Biochemist: The target is a KTSC domain-containing protein from Verrucomicrobiota.

Target sequence: MWRFPSIALAAGLLLAAATIQADPATAPEPVSVISHIKRVPVESTALASVGYSKHLHALEIEFRNGAIYRYLEVDPSAHRELMNAKSKARYYDENIRKKYRSVHVRRQSE

Starting minibinder: SLEEQQFRFLLRLEDVRESDDVEVLKRFHRQQSALFTAALTNPAFSPEQKRLIEKLRSMLQSVPPDDIAATKEFIVKLAITLNDFRKAAQAAQ

The two are predicted to dock like this:
């Protein structure tokens, strides 16, 4: 059974996460990718936007902390299931995060 | 890692949002209200970051603690604001 984190821990993680995300020295250097995948915003606590390329069989996810990952060799059915999930964050964590190889992608200007 | 800690925090927000237990949501409401109030006096946050925290606190204050649907809606707005908070920190550099 899940329990609420302590008051100090929850506040520290939320606000520190936003502040520390502005310091890229603490994250692996993202790489440029040759092709662009268009993403649409999603209603989720952890995921900000999701895109998929049938040509590349690649799923691209932008997270609320600013990170962007592209998942490789992803079947269209997994993208469809993600987009239809009641909780996209939970679906991602259970079915995508550890199953597929990924690339940490450089954020492009929007 | 910090990135993993950030993701786990956002996933914990999802666990709260999916809860049907009103006492879990009431506890979240109390804890977040206190955290926002404490954060507004913390000198580590910029004026723009504090403005975002004030907005979040005001939104939460308009949510009755026993209103399950309104609390779940607030949790999504809180998660969305994390990206704005990050952008505000970058603009301040």
């Amino acid at each position: 059974m899940w329990r609420f984190p302590s008051i100090a821990l929850a506040a520290g993680l939320l606000l520190a996460a936003a502040t520390i995300q502005a310091d890229p020295a603490t994250a692996p250097e993202p790489v440029s990718v040759i092709s662009h995948i268009k993403r649409v915003p999603v209603e989720s606590t952890a995921l900000a936007s999701v895109g998929y390329s049938k040509h590349l069989h690649a799923l691209e996810i932008e997270f609320r902390n600013g990170a962007i990952y592209r998942y490789l060799e992803v079947d269209p059915s997994a993208h469809r299931e993600l987009m239809n999930a009641k909780s996209k964050a939970r679906y991602y964590d259970e079915n995508i995060r550890k199953k597929y190889r990924s690339v940490h992608v450089r954020r492009q200007s929007e | 890692s910090l990135e993993e800690q950030q993701f786990r925090f956002l996933l914990r927000l999802e666990d709260v949002r999916e809860s049907d237990d009103v006492e879990v949501l009431k506890r979240f409401h109390r804890q977040q209200s206190a955290l926002f109030t404490a954060a507004l006096t913390n000198p580590a946050f910029s004026p723009e970051q504090k403005r975002l925290i004030e907005k979040l606190r005001s939104m939460l204050q308009s949510v009755p603690p026993d209103d399950i649907a309104a609390t779940k809606e607030f949790i999504v707005k809180l998660a969305i604001t994390l990206n704005d908070f990050r952008k505000a920190a970058q603009a301040a550099q």

Structural biologist: All structures and effects of substitutions here are computed predictions, not measurements.

Biochemist: What does Phe7Tyr do to the binder?

Structural biologist: It is predicted to destabilize the complex. Phe7, in the binder's first helix, nestles against target Ala46, Phe63, Tyr92 and Asp93. The added hydroxyl may be hard to accommodate in this design, but the mutant has no reliable pose to show why. The starting design stays.

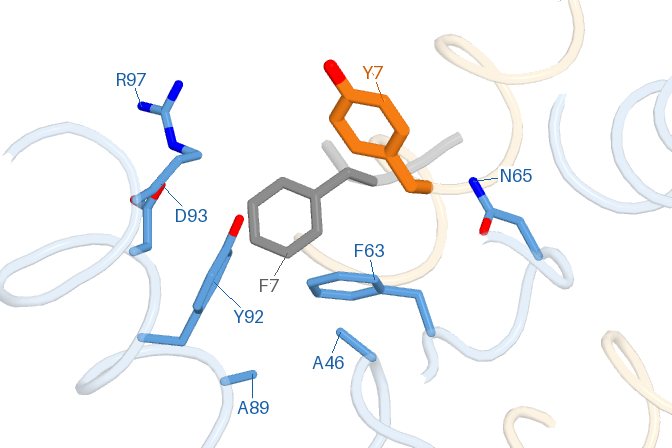
Phe7Tyr overlaid on the earlier pose near target Phe63, Tyr92 and Asp93, with the old side chain gray, the new one orange and target residues blue. Here and below, any dashes link polar atoms that lie close in one sampled model; only those that persist from model to model count as bonds in the text.

Biochemist: And Phe45Trp?

Structural biologist: This mutant ranks better and becomes the running best. In a binder loop, Phe45 lies against target Leu15, whereas tryptophan meets Leu13. The larger ring plausibly suits this hydrophobic stretch. The pose also shifts, bringing binder Leu2 and Gln6 onto target Thr19, so the benefit need not be local.

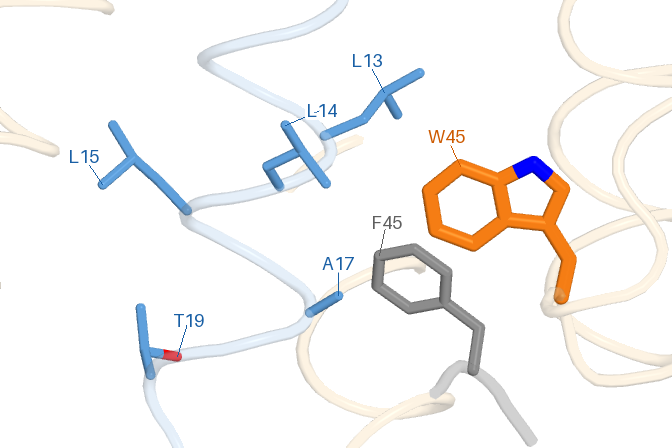
Phe45Trp beside target Leu13, Leu14 and Leu15.

Biochemist: What about Ala44Glu, next door?

Structural biologist: It is predicted to be tolerated, ranking about the same, and is not kept. Neither side chain at this loop position holds a contact with the target, which probably explains the indifference.

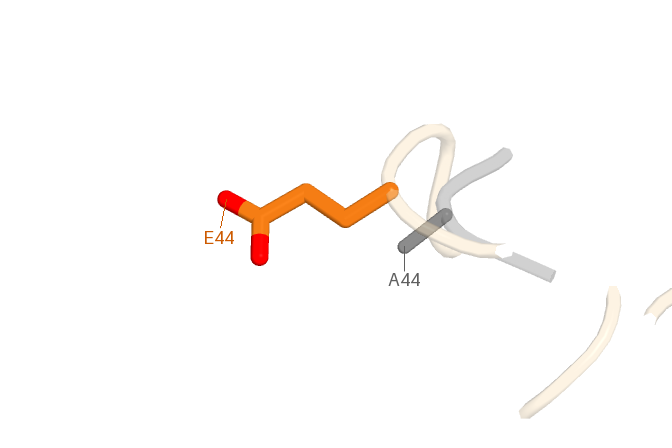
Ala44Glu, with no target residue close enough to draw.

Biochemist: How does Phe7Ala fare?

Structural biologist: It is predicted to be severely damaging. In the running best, the ring rests on target Ala46, Tyr92 and Asp93. A methyl group would presumably leave that space unfilled, and the mutant cannot be placed with confidence.

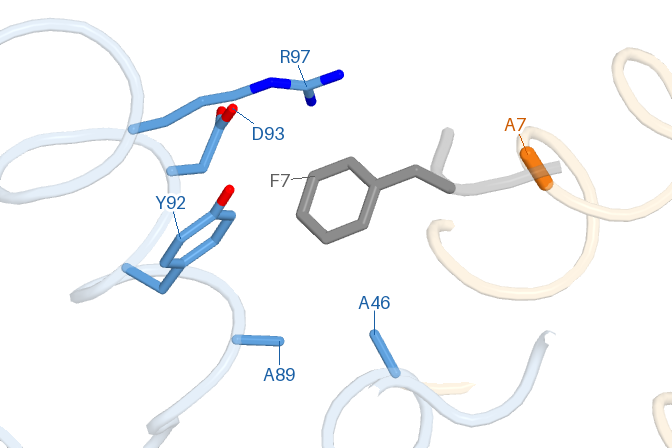
Phe7Ala overlaid on the earlier pose near target Ala46, Tyr92 and Asp93.

Biochemist: And Arg86Met?

Structural biologist: The predicted effect is negative. Arg86, in the binder's fourth helix, leans on target Ala16 and Ile20. Methionine keeps a long, flexible chain without the charge, but those nonpolar contacts don't explain why it does worse, and its pose is uncertain.

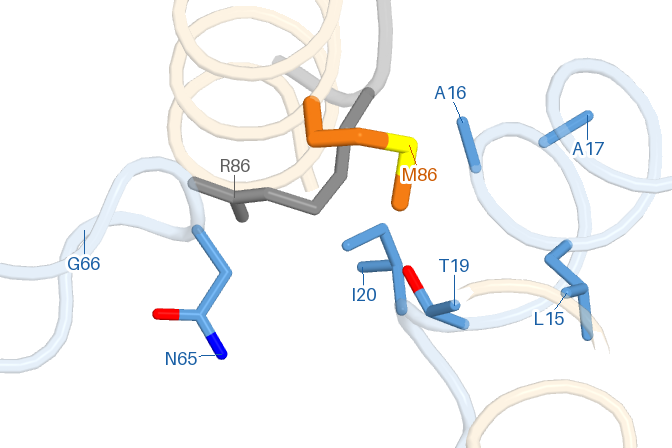
Arg86Met overlaid on the earlier pose near target Ala16, Ile20 and Asn65.

Biochemist: What happens with Ile80Val?

Structural biologist: It ranks worse, so isoleucine stays. Ile80, also in the fourth helix, sits against target Arg64, which valine, one carbon smaller, only grazes. The pose shifts too, suggesting that the extra bulk helps seat this helix.

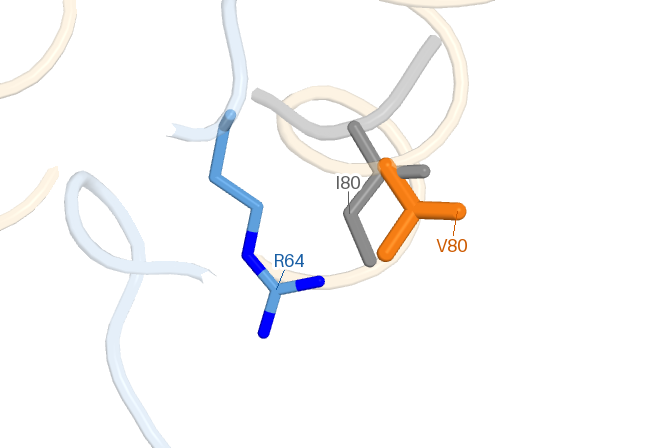
Ile80Val next to target Arg64.

Biochemist: What does the charge reversal Glu4Lys do?

Structural biologist: It is predicted to destabilize the complex. Glu4 in the first helix forms a salt bridge with target Arg97, while lysine finds no lasting partner. The bridge from binder Arg8 to target Asp93 also disappears, so lost charge pairing is a likely cause.

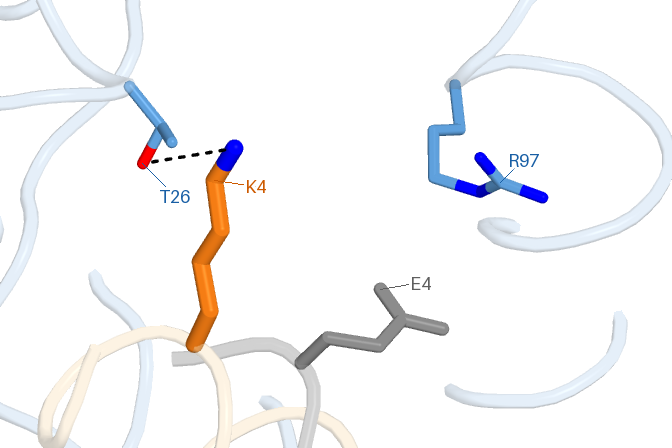
Glu4Lys with target Thr26 and Arg97.

Biochemist: And Arg86His?

Structural biologist: That ranks far worse, and no dependable pose emerges. Histidine is shorter, stiffer and mostly neutral, and may be unable to reproduce arginine's packing against target Ala16 and Ile20. The running best still carries only Phe45Trp.

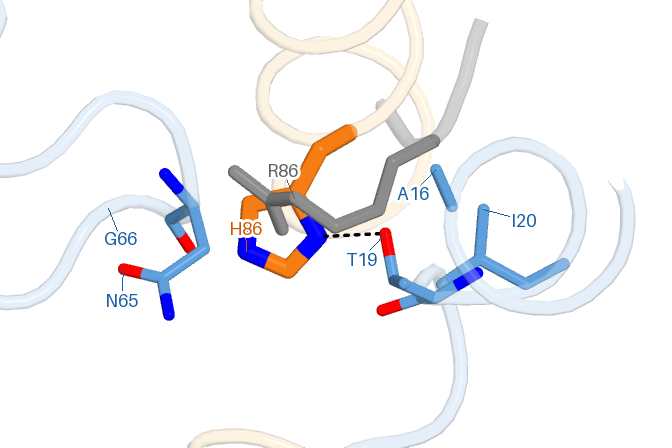
Arg86His near target Ala16, Ile20 and Asn65.

Biochemist: How about Leu11Arg?

Structural biologist: It is predicted to stabilize the complex and is carried forward. Leu11 in the first helix touches target Ala89, Arg90 and Asp93. Arginine keeps the packing against Ala89 and Arg90 and adds a salt bridge to Asp93, which seems to outweigh having Arg90's positive charge nearby. The pose shifts, and binder Glu3 and Gln6 pick up target Asn65.

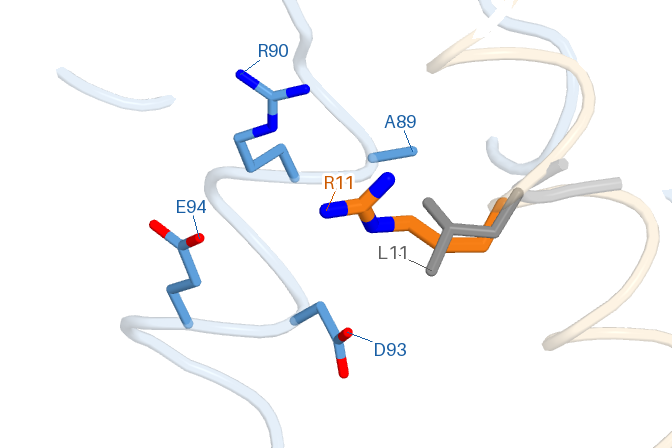
Leu11Arg beside target Ala89, Arg90 and Asp93.

Biochemist: What does Phe7Tyr do on this background?

Structural biologist: Here it is predicted to be advantageous, and it joins the running best. The ring still meets target Ala46, Phe63 and Tyr92, now reaches Asp93 and Arg97, and offers Asp93 a hydrogen bond through its hydroxyl. The same substitution ranks worse in the starting design, so perhaps the pose shifts accompanying Phe45Trp and Leu11Arg let the hydroxyl find its partner.

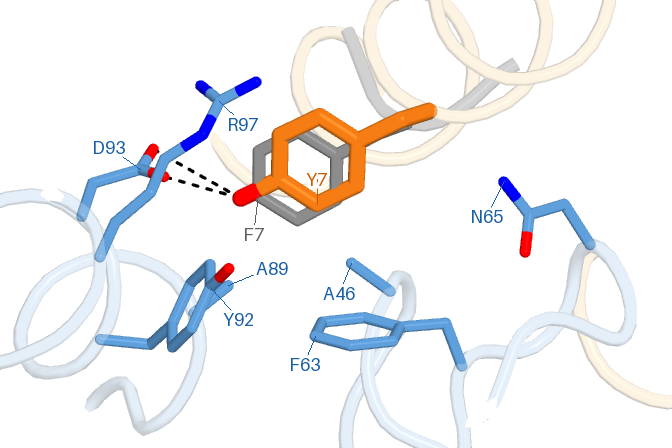
Phe7Tyr among target Phe63, Tyr92, Asp93 and Arg97.

Biochemist: And Gln31Tyr?

Structural biologist: The mutant ranks worse and is set aside. Gln31 in the second helix only brushes target Phe4, whereas tyrosine settles against Ile7. Meanwhile, binder Asn83 and Arg86 lose their packing with target Arg64 and Asn65, respectively, which may cost more than the new contact provides.

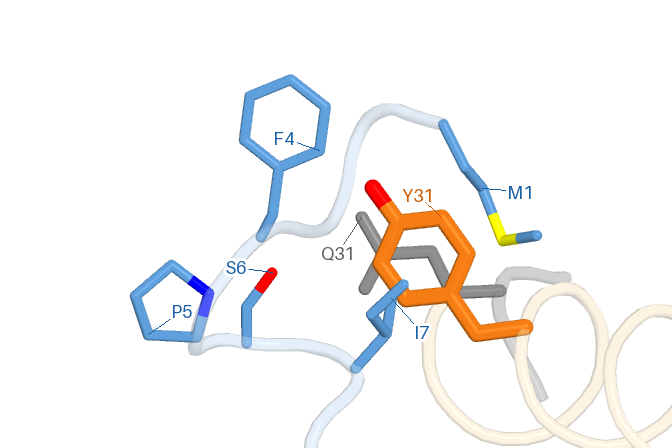
Gln31Tyr near target Phe4 and Ile7.

Biochemist: What about the pair Glu14Asp/Val76Asp?

Structural biologist: The predicted effect is strongly negative. Glu14 in the first helix hydrogen-bonds to target Thr45 and Ser87. The shorter aspartate keeps the Ser87 bond and a backbone hydrogen bond to Thr45, but loses the other bond and the packing with Thr45. In the fourth helix, Val76 skims target Glu43, Ser44 and Thr45, and its replacement skims only Thr45. Shorter reach at 14 or a new charge at 76 could be responsible.

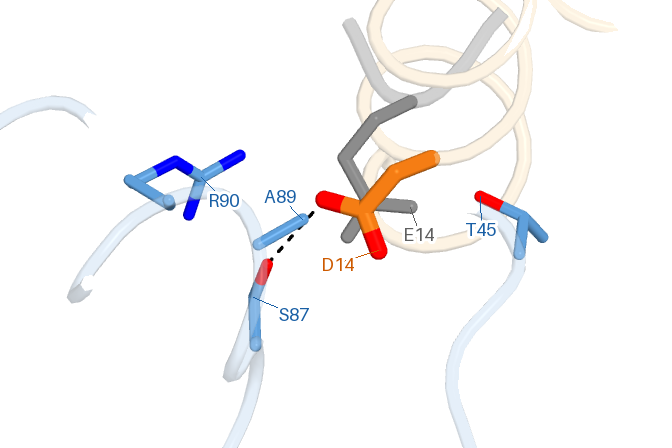
Glu14Asp with target Thr45, Ser87 and Ala89.

Biochemist: How does Leu35Val come out?

Structural biologist: It is predicted to be damaging. This second-helix position trades contact with target Leu9 for the smaller Ala8. Valine's shorter reach and lower helix propensity might both contribute.

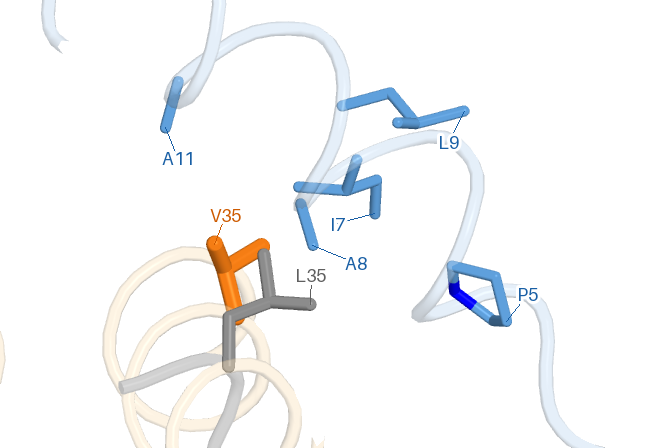
Leu35Val near target Ala8 and Leu9.

Biochemist: And Glu14Asn/Leu35Ile?

Structural biologist: This mutant ranks far worse, with no trustworthy pose. Asparagine shortens and neutralizes the side chain facing target Thr45 and Ser87, while isoleucine changes the branching of the one facing Leu9. Their effects cannot be separated, and neither is kept.

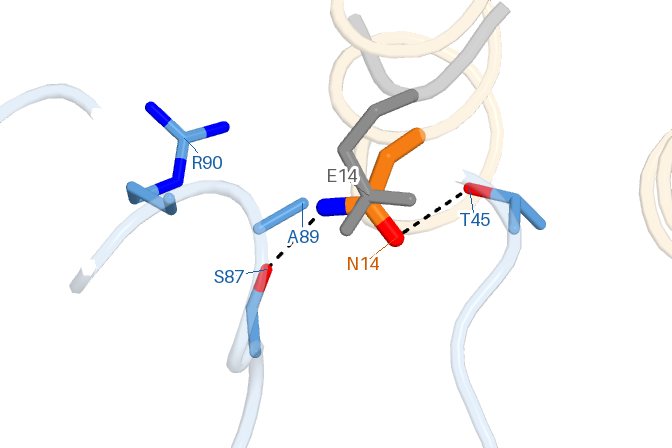
Glu14Asn with target Thr45, Ser87 and Arg90.

Biochemist: What about Arg86Leu/Gln90Arg?

Structural biologist: Together they are predicted to stabilize the complex, and both enter the running best. Leucine preserves packing against target Asn65, giving up a hydrogen bond to its backbone but removing a positive charge near target Arg107. Yet binder position 90, previously without a steady contact, now puts its own arginine near Arg107. Binder Glu14 also gains packing with target Ser87. These contacts don't clearly explain the gain, and neither substitution can take the credit alone.

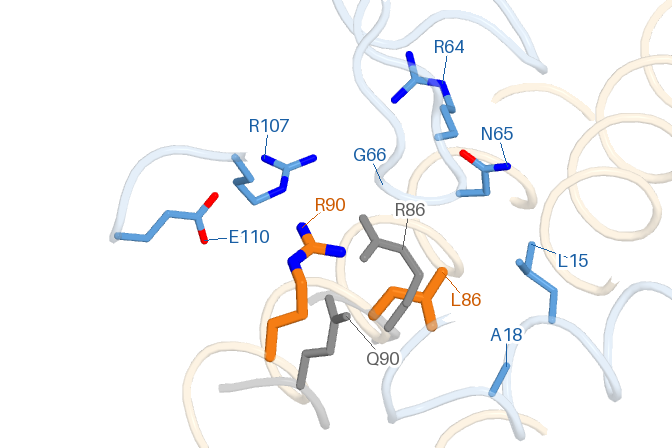
Arg86Leu/Gln90Arg near target Asn65, Gly66 and Arg107.

Biochemist: What does Arg11Ile do?

Structural biologist: It is predicted to destabilize the complex greatly, leaving the pose unresolved. Binder Arg11 lies along target Ala89 and Arg90 and pairs with Asp93. Isoleucine, like the original leucine, cannot form that salt bridge, which supports the idea that the charge matters.

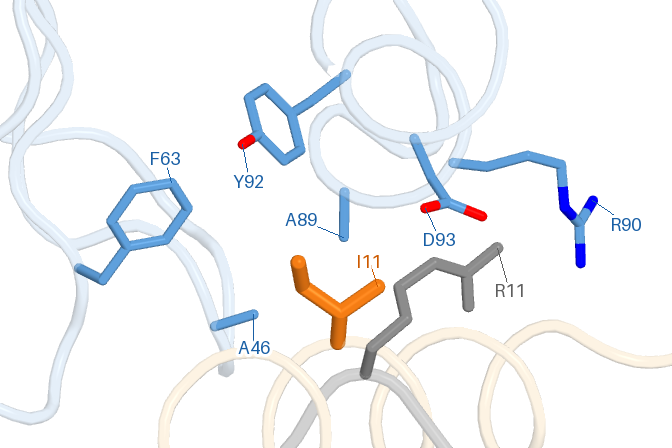
Arg11Ile beside target Ala89, Arg90 and Asp93.

Biochemist: And Glu14Met?

Structural biologist: It ranks far worse. Glu14 makes a backbone hydrogen bond to target Thr45, bonds to Ser87 and rests against Ser87 and Ala89. Methionine has similar length but no carboxylate, so polar bonding is probably needed here, though the mutant's placement is too uncertain to confirm that.

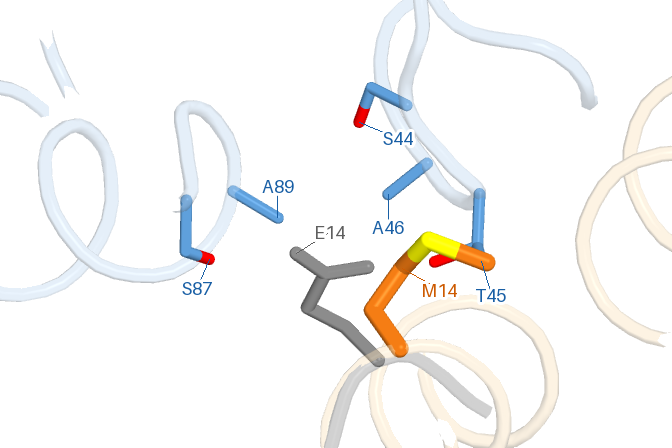
Glu14Met overlaid on the earlier pose near target Thr45, Ser87 and Ala89.

Biochemist: How about Arg12Ile?

Structural biologist: It is predicted to be highly damaging and is dropped. Arg12 in the first helix has no persistent target contact, and isoleucine scarcely reaches target Ile7. The pose moves, however: binder Tyr7 loses target Ala46, binder Glu14 its packing with target Ser87, and binder Glu18 its salt bridge to target Arg90. The harm appears to be indirect.

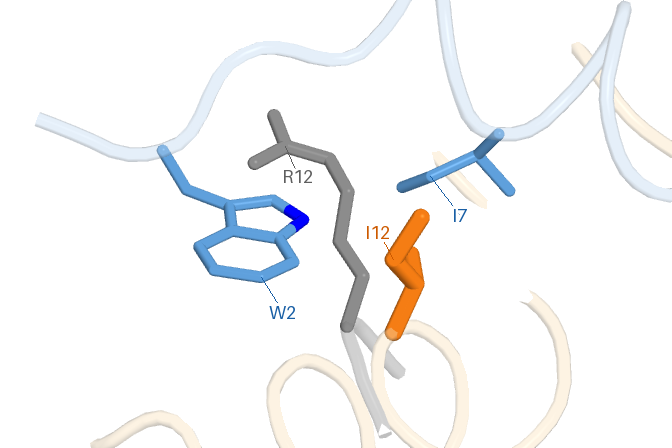
Arg12Ile near target Trp2 and Ile7.

Biochemist: Which design is best overall?

Structural biologist: The one carrying Phe7Tyr/Leu11Arg/Phe45Trp/Arg86Leu/Gln90Arg. It ranks far better than the start, and its interface is predicted with confidence.

Its sequence: SLEEQQYRFLRRLEDVRESDDVEVLKRFHRQQSALFTAALTNPAWSPEQKRLIEKLRSMLQSVPPDDIAATKEFIVKLAITLNDFLKAARAAQ

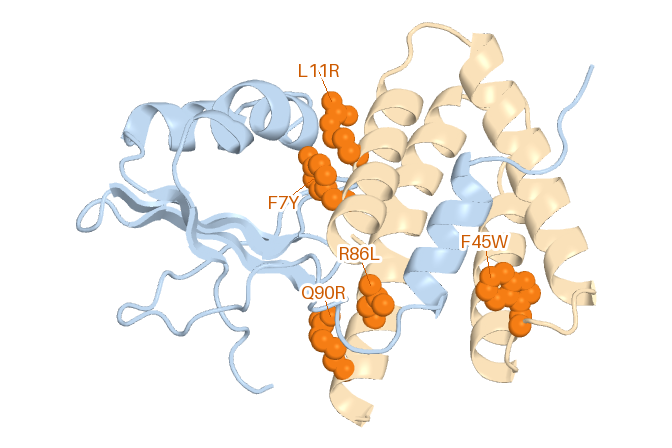
The whole final complex, with the target pale blue, the binder pale orange and side chains that differ from the start as orange spheres.

Biochemist: So what does this target want from a binder?

Structural biologist: The predictions favor an interface carried by the binder's first helix. Position 7 needs an aromatic ring against target Ala46, Phe63 and Tyr92. Tyrosine is preferred there once binder Trp45 and Arg11 are present, with Tyr7 and Arg11 both engaging target Asp93. Binder Glu14 bonds to target Thr45 and Ser87, and binder Glu18 pairs with target Arg90. Leucines at 10 and 13 cover the target's Thr45 and Ala46 loop, while binder Glu3 and Gln6 meet target Asn65.

The fourth helix adds support, with Ala79, Asn83 and Leu86 against target Thr45, Arg64 and Asn65, respectively. Leucine at 86 is favored together with arginine at 90. Tryptophan is favored at binder position 45, although it is not among the final interface's main contacts.

In the binder, the predictions argue against removing the ring at 7, putting hydrophobic residues in place of Arg11 or Glu14, reversing the charge at 4, trimming Leu35 or Ile80 to valine, and using tyrosine at 31 or methionine or histidine at 86. They also favor keeping Arg12, which seems to influence the pose without any steady contact of its own.